An antibody Fv against a Haladaptatus Hsp20 protein

The starting design was an antibody Fv that lay across the strands and neighboring loops of an Hsp20/alpha crystallin family protein from an unclassified Haladaptatus. Everything said here about binding was inferred from predicted structures, and nothing was measured.

The target sequence: MNKSRSDTDLHVARYEYESGWVVAVDLLELAIDTEYVTVDYLEEEAVIGIDTPTLKTEIDLTLPEQEAEHRFNNGVLVIKNVT

The starting design: VH: DVQLQESGPSLVKPSQTLSLTCSVTGDSIDDDKGSWIRKFPGNRLEYMGYVYNKDKTKYNPSLKSRISITRDTSKNQYYLDLNSVTTEDTATYYCANDYDYYWGQGTLVTVSA VL: DIVLTQSPATLSVTPGNSVSLSCRASQSVDYNLHWYQQKSHESPRLLIKFVKRLESGIPSRFSGSGSGTDFTLSINSVETEDFGMYFCQQIYNGLATFGGGTKLEIK

Co-folded model of the target and the binder:
């Protein structure tokens, strides 16, 4: 499991392997209800909109590729390459 | 309070370019998303596209060859250009900001010979 | 393209009665479904975002429900100021689409 972290990347894990990649954002640890989260893919970034009763913000995450798909899994936003 | 106001011509001839301005007050547009939406006669709403931080854009595929959305952060304005208009482009045009939750009052544009 | 289908197109109601407005998506939009009201000569007004979260200043007689592809806006005890157009909207993947609208009118 390879990660590159800075203070601005808290709660984000990045994995690259031979067949693809994953970017995981742990929303449960941030106490963010995934019902209030949107994901927009714009060029080589994911623009993650968070609009909860207590927090409204956007997070831009650089992706390895322009094409991506995502799902929510137990409070984690999982963004990966399209297969 | 954030307020958006559309301005531009109310009448445009077919084949011309429709150009509208959205003036934003009460907050900076620097890191926000500026969207254009139109309402046709008969109440159908169509999302046209947006411009975002670093002038990145995304457009409705049905308009991609004709549409340009831009901004000037020093004037706190968004712009819409729609090329080669036809009478089917007659609509009320709205700009919106902050996830499309703040809308302008709208401006009616008629395309007629 | 995700298509949102609203029904009925027109709903006639006597003030004081309750109504439900339907919005169906051609594919799942998770919770990214929002409701707007538009009265004549006004811009759309957000009522509910993320299926059921009532916007500040919107009366509690409005509520939303549903998930995935089937969504409902409910108005308990309709008041005269509630008459107008109602639109659902989804903004899954950055580009929005809107339903065709339901006109709520006095019976």
């Amino acid at each position: 499991m390879n990660k590159s972290r800075s203070d601005t990347d808290l709660h984000v894990a990045r994995y690259e392997y031979e067949s693809g990649w994953v970017v995981a954002v742990d929303l449960l640890e941030l106490a963010i209800d995934t019902e209030y989260v949107t994901v927009d893919y714009l060029e080589e970034e994911a623009v993650i909109g968070i609009d909860t009763p207590t927090l409204k913000t956007e997070i831009d995450l650089t992706l390895p590729e322009q094409e991506a798909e995502h799902r929510f899994n137990n409070g984690v936003l999982v963004i990966k390459n399209v297969t | 309070d954030v307020q958006l106001q559309e301005s531009g011509p109310s009448l445009v001839k077919p084949s011309q370019t429709l150009s509208l301005t959205c003036s934003v007050t009460g907050d900076s547009i620097d890191d926000d998303k500026g969207s254009w939406i139109r309402k046709f006669p008969g109440n159908r709403l169509e999302y046209m596209g947006y411009v975002y931080n670093k002038d990145k854009t995304k457009y409705n595929p049905s308009l991609k060859s004709r549409i340009s959305i831009t901004r000037d952060t020093s004037k706190n304005q968004y712009y819409l250009d729609l090329n080669s208009v036809t009478t089917e482009d007659t609509a009320t045009y709205y700009c919106a900001n902050d996830y499309d939750y703040y809308w302008g009052q709208g401006t009616l544009v008629t395309v007629s010979a | 393209d995700i298509v949102l289908t609203q029904s009925p197109a027109t709903l006639s109601v006597t003030p004081g009665n309750s109504v439900s407005l339907s919005c169906r998506a051609s594919q799942s939009v998770d919770y990214n479904l929002h409701w707007y009201q538009q009265k004549s000569h006004e811009s759309p007004r957000l009522l509910i975002k993320f299926v059921k979260r009532l916007e500040s200043g919107i009366p509690s007689r409005f509520s939303g429900s549903g998930s995935g592809t089937d969504f409902t806006l409910s108005i308990n005890s309709v008041e005269t100021e509630d008459f107008g157009m109602y639109f659902c909207q989804q903004i899954y993947n950055g580009l929005a689409t809107f339903g065709g609208g339901t006109k709520l009118e006095i019976k």

Numbering runs sequentially along each chain, rather than by an antibody scheme, and binder residues are marked VH or VL. The site was largely acidic. In CDR-H2, VH Tyr50 and Tyr52 rested on target Leu42, while VH Lys33, Lys56 and Lys58 paired with target Asp40 or Glu45. VH Tyr99, in CDR-H3, lay against target Lys56 and Glu58. From the other side, VL Phe50 and Arg53 covered target Tyr36 and Asp51.

The first candidate had arginine in place of VH Lys56, and in the model it appeared to enhance binding. The arginine kept the lysine's packing on target Leu42 and Glu43 and its salt bridge to Glu45, and also reached Asp60. Its broad, charged tip probably suited the pair of carboxylates. This became the running best.

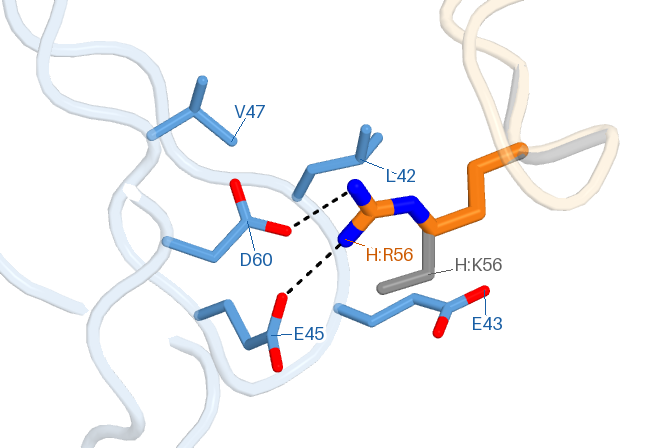
Arginine in place of VH Lys56, near target Leu42, Glu45 and Asp60, with the old side chain gray, the new one orange and target residues blue. Each close-up shows one of several predicted models, with close polar atoms joined by dashes; a bond that most other predictions lack is treated as absent in the text.

With serine in place of VH Asp27 and glutamate in place of VH Tyr99, the next candidate was predicted to come out level with the running best. Position 27 had no steady contact either way. The glutamate gave up the tyrosine's packing and put a negative charge beside target Glu58. New contacts elsewhere, including a hydrogen bond from VH Tyr52 to target Arg5, may have compensated. Neither mutation was kept.

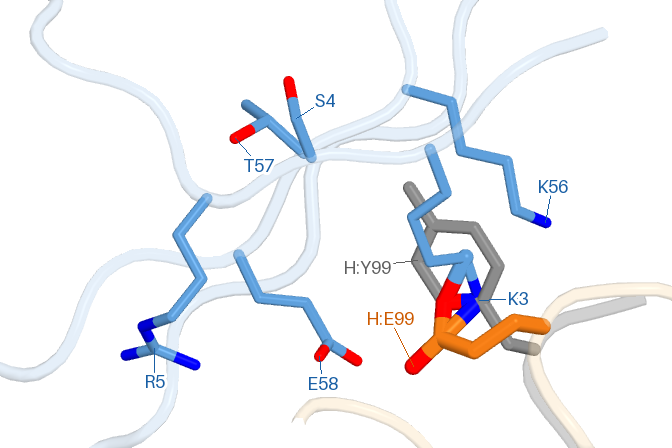
Glutamate in place of VH Tyr99, near target Lys56 and Glu58.

Then came serine in place of VH Asp31, with lysine back in place of VH Arg56; predicted binding was preserved. Position 31 only grazed the target in either form. The lysine lost the bridge to target Asp60, but VH Tyr52 regained a hydrogen bond there. Arginine stayed, though its advantage evidently could narrow in another setting.

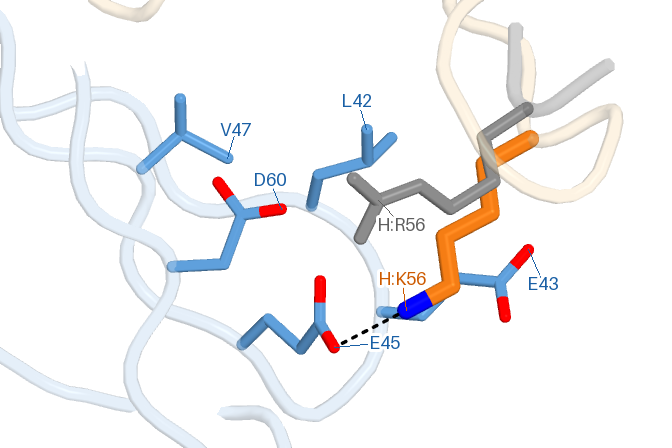
Lysine in place of VH Arg56, near target Glu45 and Asp60.

With asparagine in place of VH Arg56 and tryptophan in place of VL Arg53, recognition was expected to deteriorate sharply. No reliable pose emerged. The VH arginine had paired with target Glu45 and Asp60, and the VL arginine with Asp51. Removing both charges from an acidic site was a plausible cause, but the blame could not be divided.

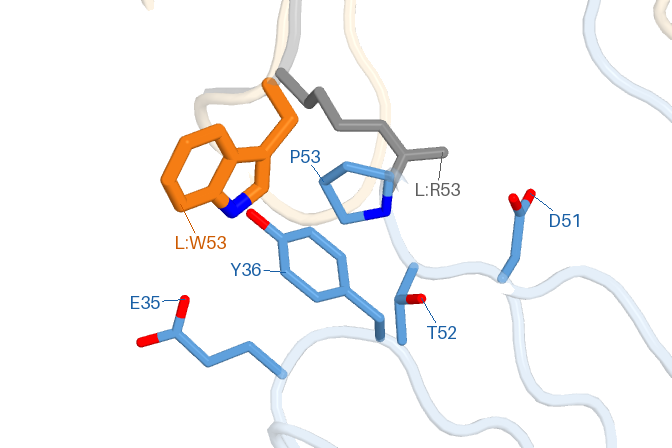
Tryptophan in place of VL Arg53, laid onto the earlier pose near target Tyr36 and Asp51.

Grafting on threonine in place of VH Tyr52 and alanine in place of VL Arg53 loosened the predicted grip. The tyrosine had covered target Leu42, Val47 and Glu58, whereas threonine only brushed Leu42. Alanine lost the bonds to target Asp51 and scarcely reached Tyr36. Both side chains were probably too short to fill the space, and the running best stood.

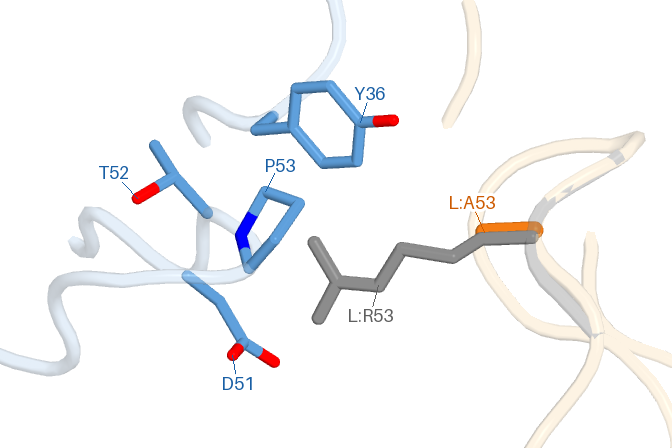
Alanine in place of VL Arg53, near target Tyr36 and Asp51.

Glutamate in place of VH Tyr102 and glutamine in place of VL Tyr31 were modeled together, and appeared to leave binding unaffected. Position 102 made no steady contact, and the glutamine lay against target Glu35 as the tyrosine had. That CDR-L1 contact apparently did not need a ring. Neither mutation was carried forward.

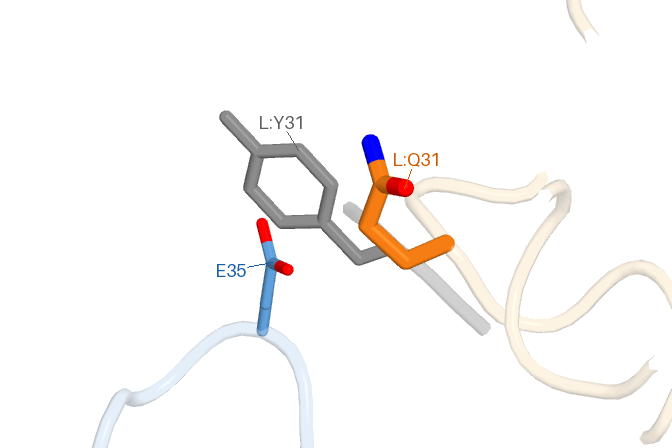
Glutamine in place of VL Tyr31, beside target Glu35.

Isoleucine in place of VH Asp32 was predicted to finish even with the running best. The aspartate had formed salt bridges to Lys3 and Arg5, near the target's N-terminus, and isoleucine could not. Exposed ion pairs on a loop are often worth little, and new hydrogen bonds from VL Asn32 to target Val37 and Thr38 may have offset the loss. The aspartate remained.

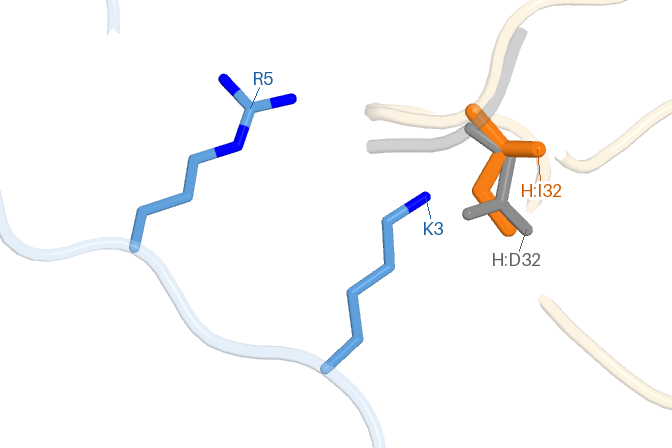
Isoleucine in place of VH Asp32, near target Lys3 and Arg5.

Another candidate carried phenylalanine in place of VH Tyr102 and isoleucine in place of VL Tyr31; predicted binding was greatly diminished. The complex could not be placed with confidence. Both positions had just tolerated other residues, and the old contacts did not explain this result. The pair was discarded.

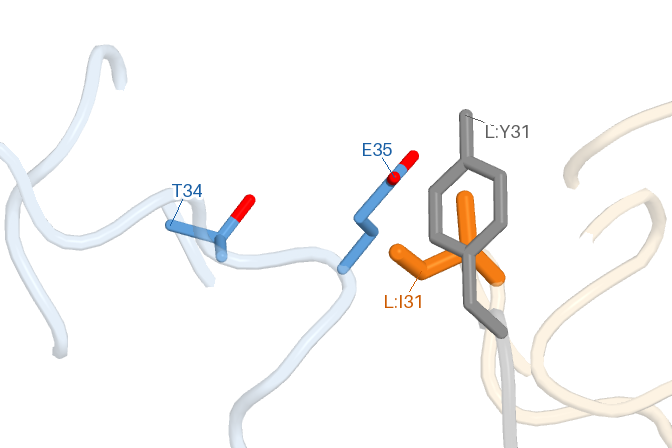
Isoleucine in place of VL Tyr31, near target Thr34 and Glu35.

With arginine in place of VH Tyr52 and phenylalanine in place of VL Asn32, recognition was expected to become far poorer. Again there was no dependable pose. Arginine may have been a poor substitute for a ring on target Leu42 and Val47, or phenylalanine may have crowded Val37 and Thr38, which the asparagine had only skimmed. The running best was unchanged.

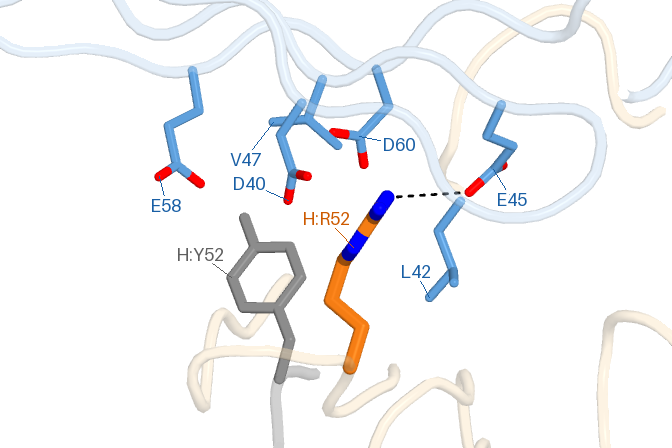
Arginine in place of VH Tyr52, near target Leu42, Val47 and Glu58.

Introducing arginine in place of VL Tyr31 left the predicted grip unchanged. It kept the packing on target Glu35 and added a salt bridge, while VH Tyr99 lost its packing on target Glu58. Matching a charge brought no net gain here, and the tyrosine stayed.

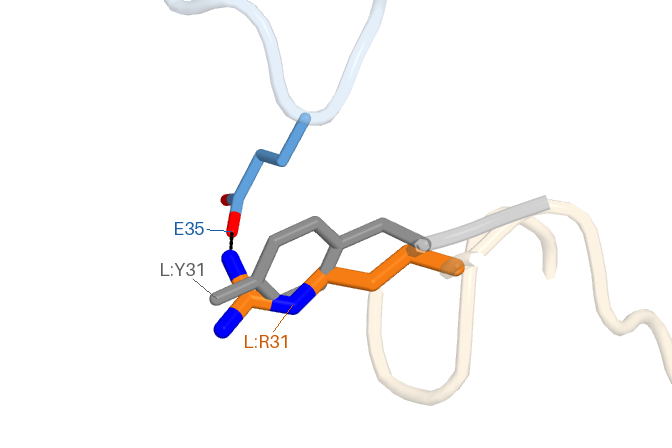
Arginine in place of VL Tyr31, beside target Glu35.

The next model had lysine in place of VL Asn32 and aspartate in place of VL Arg53, and binding appeared greatly enhanced. The lysine reached much farther than asparagine, packing on target Val37 and Phe72 and hydrogen bonding to the backbone of Thr34 and Val37. The aspartate gave up the bonds to target Asp51, but packed on Tyr36 and hydrogen bonded to it. The lysine's reach was an attractive explanation, although neither mutation was tried alone. Both entered the running best, so the old bridge from VL Arg53 had been dispensable in this setting.

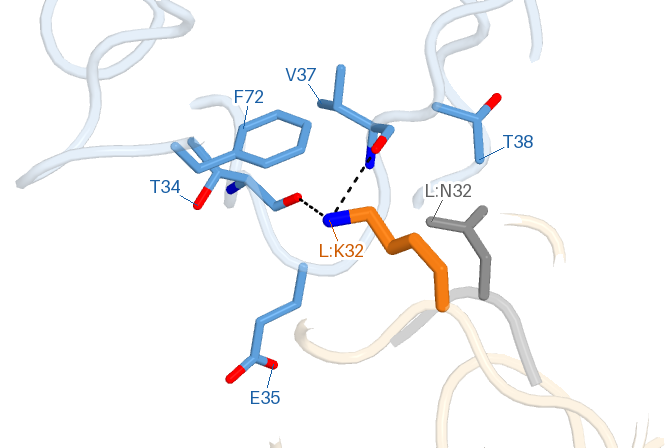
Lysine in place of VL Asn32, near target Thr34, Val37 and Phe72.

Threonine in place of VH Tyr50, together with leucine in place of VL Phe50, was predicted to fall far behind the running best. The threonine lost the hydrogen bond to target Asp40 and the packing on Leu42. The leucine kept target Tyr36 but no longer covered Thr38 or Asp51. Broad rings seemed to suit these strands, though either loss could have dominated. Both rings were retained.

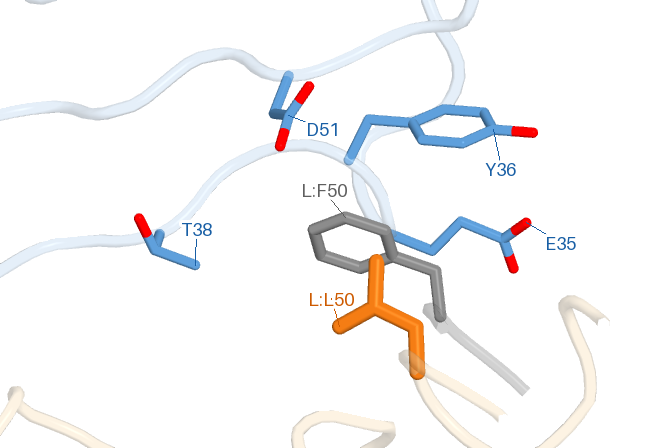
Leucine in place of VL Phe50, near target Tyr36, Thr38 and Asp51.

Next came glycine in place of VH Tyr52 and tryptophan in place of VH Tyr101; predicted binding was diminished. Glycine gave up the packing on target Leu42, Val47 and Glu58, and the hydrogen bonds to Arg5 and Glu58. Tryptophan, lacking a hydroxyl, lost the bond to target Asp51. Neither replacement held a steady contact, which probably accounted for the decline, and neither was kept.

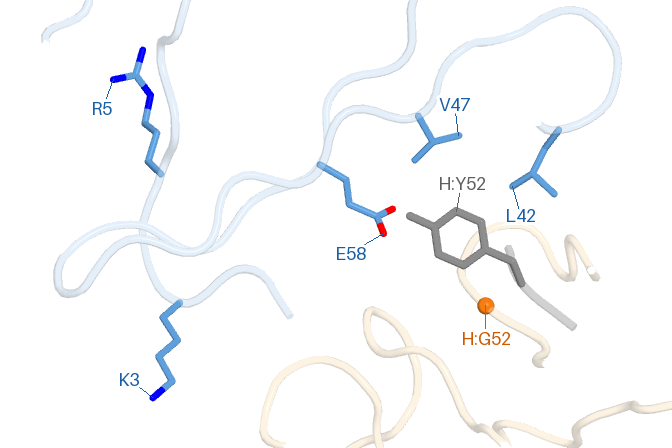
Glycine in place of VH Tyr52, near target Leu42, Val47 and Glu58.

With tryptophan in place of both VH Tyr99 and VL Tyr92, recognition was expected to improve. VH Trp99 kept the contacts with target Lys56 and Glu58 and spread over Gly49, Ile50, Asp51 and Thr57. A glycine leaves open space on a strand, which a large flat ring can cover. VL Trp92 still packed on target His70 and Phe72, but lost the hydrogen bonds to His70. The wider VH footprint seemed the likelier source of the gain, though it was not isolated. The pair became the running best.

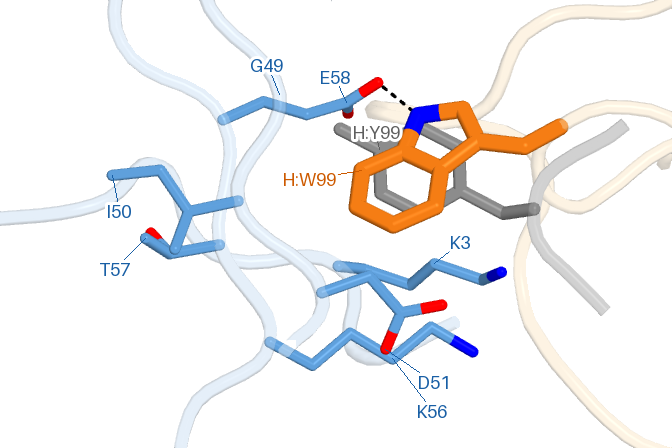
Tryptophan in place of VH Tyr99, near target Gly49, Asp51, Lys56 and Glu58.

Grafting on tyrosine in place of both VL Asp30 and VL Trp92 greatly loosened the predicted grip. VL Tyr30 now packed on target Phe72, while VL Tyr92 regained a hydrogen bond to His70 but missed Phe72. VL Lys32 also lost its packing on target Val37, and VL Lys52 its bridge to Glu35. Since tyrosine had served at position 92 before, the new ring at 30 may have disturbed its neighbors. Both mutations were dropped.

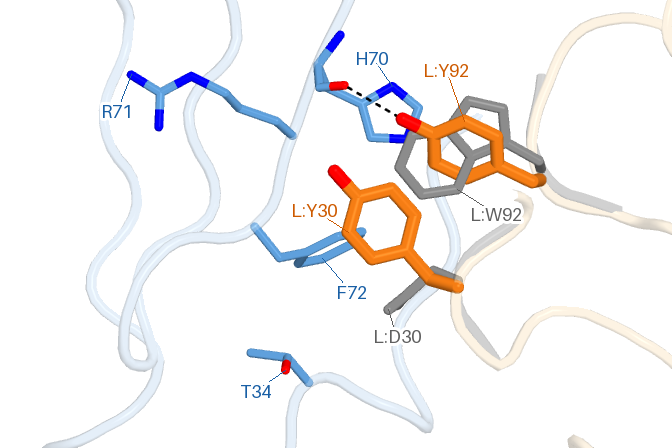
Tyrosine in place of VL Trp92 and VL Asp30, near target His70 and Phe72.

Histidine in place of VL Tyr31, when modeled, appeared to leave binding as it was. It rested on target Glu35, as tyrosine, glutamine and arginine had, suggesting that several polar side chains could serve. The tyrosine stayed.

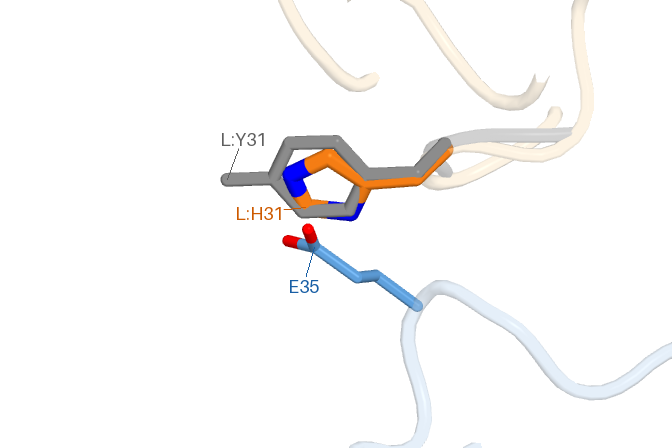
Histidine in place of VL Tyr31, beside target Glu35.

Tyrosine in place of VH Asp100 was predicted to come out level with the running best. Neither residue held a steady target contact in this setting, and the small gains and losses around it apparently balanced. It was not adopted.

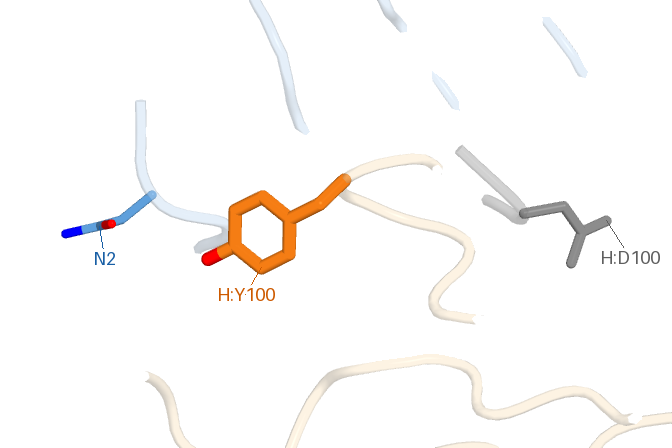
Tyrosine in place of VH Asp100, near target Asn2, with the old binder laid onto the new pose.

The best design overall was therefore the candidate that introduced the two tryptophans. It carried VH Arg56 and Trp99 with VL Lys32, Asp53 and Trp92. Its interface was modeled with confidence, and its predicted binding was far better than that of the starting design.

Its sequence was: VH: DVQLQESGPSLVKPSQTLSLTCSVTGDSIDDDKGSWIRKFPGNRLEYMGYVYNKDRTKYNPSLKSRISITRDTSKNQYYLDLNSVTTEDTATYYCANDWDYYWGQGTLVTVSA VL: DIVLTQSPATLSVTPGNSVSLSCRASQSVDYKLHWYQQKSHESPRLLIKFVKDLESGIPSRFSGSGSGTDFTLSINSVETEDFGMYFCQQIWNGLATFGGGTKLEIK

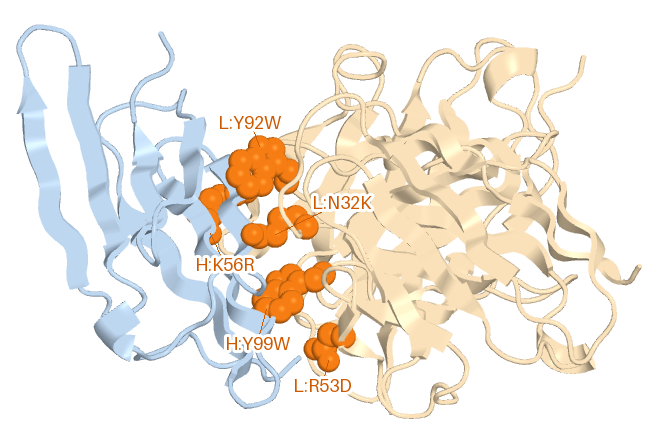
The whole final complex, with the target pale blue, the binder pale orange and side chains that differ from the start as orange spheres.

So what did this target want? The predictions favored aromatic rings across its strands, with positive charges beside them. VH Tyr50 and Tyr52 covered the patch around target Leu42, VH Trp99 lay over Gly49 and its neighbors, VL Phe50 covered Tyr36 and Thr38, and VL Trp92 met His70 and Phe72. VH position 56 favored a long positive side chain, preferably arginine, facing target Glu45 and Asp60. VH Lys58 paired with target Asp40, while VL Lys49 and the hydroxyl of VH Tyr101 met Asp51. A lysine at VL 32, reaching the target backbone, was favored together with aspartate at VL 53.

The predictions were tolerant of changes at VH 32 and 100 and of polar replacements at VL 31. They argued against replacing VH Tyr52, shrinking the rings at VH 50 and VL 50, removing the charge at VH 56, or placing bulky hydrophobic side chains at VL 30 to 32. Those warnings all came from paired mutations, so they applied more firmly to the combinations than to any single residue.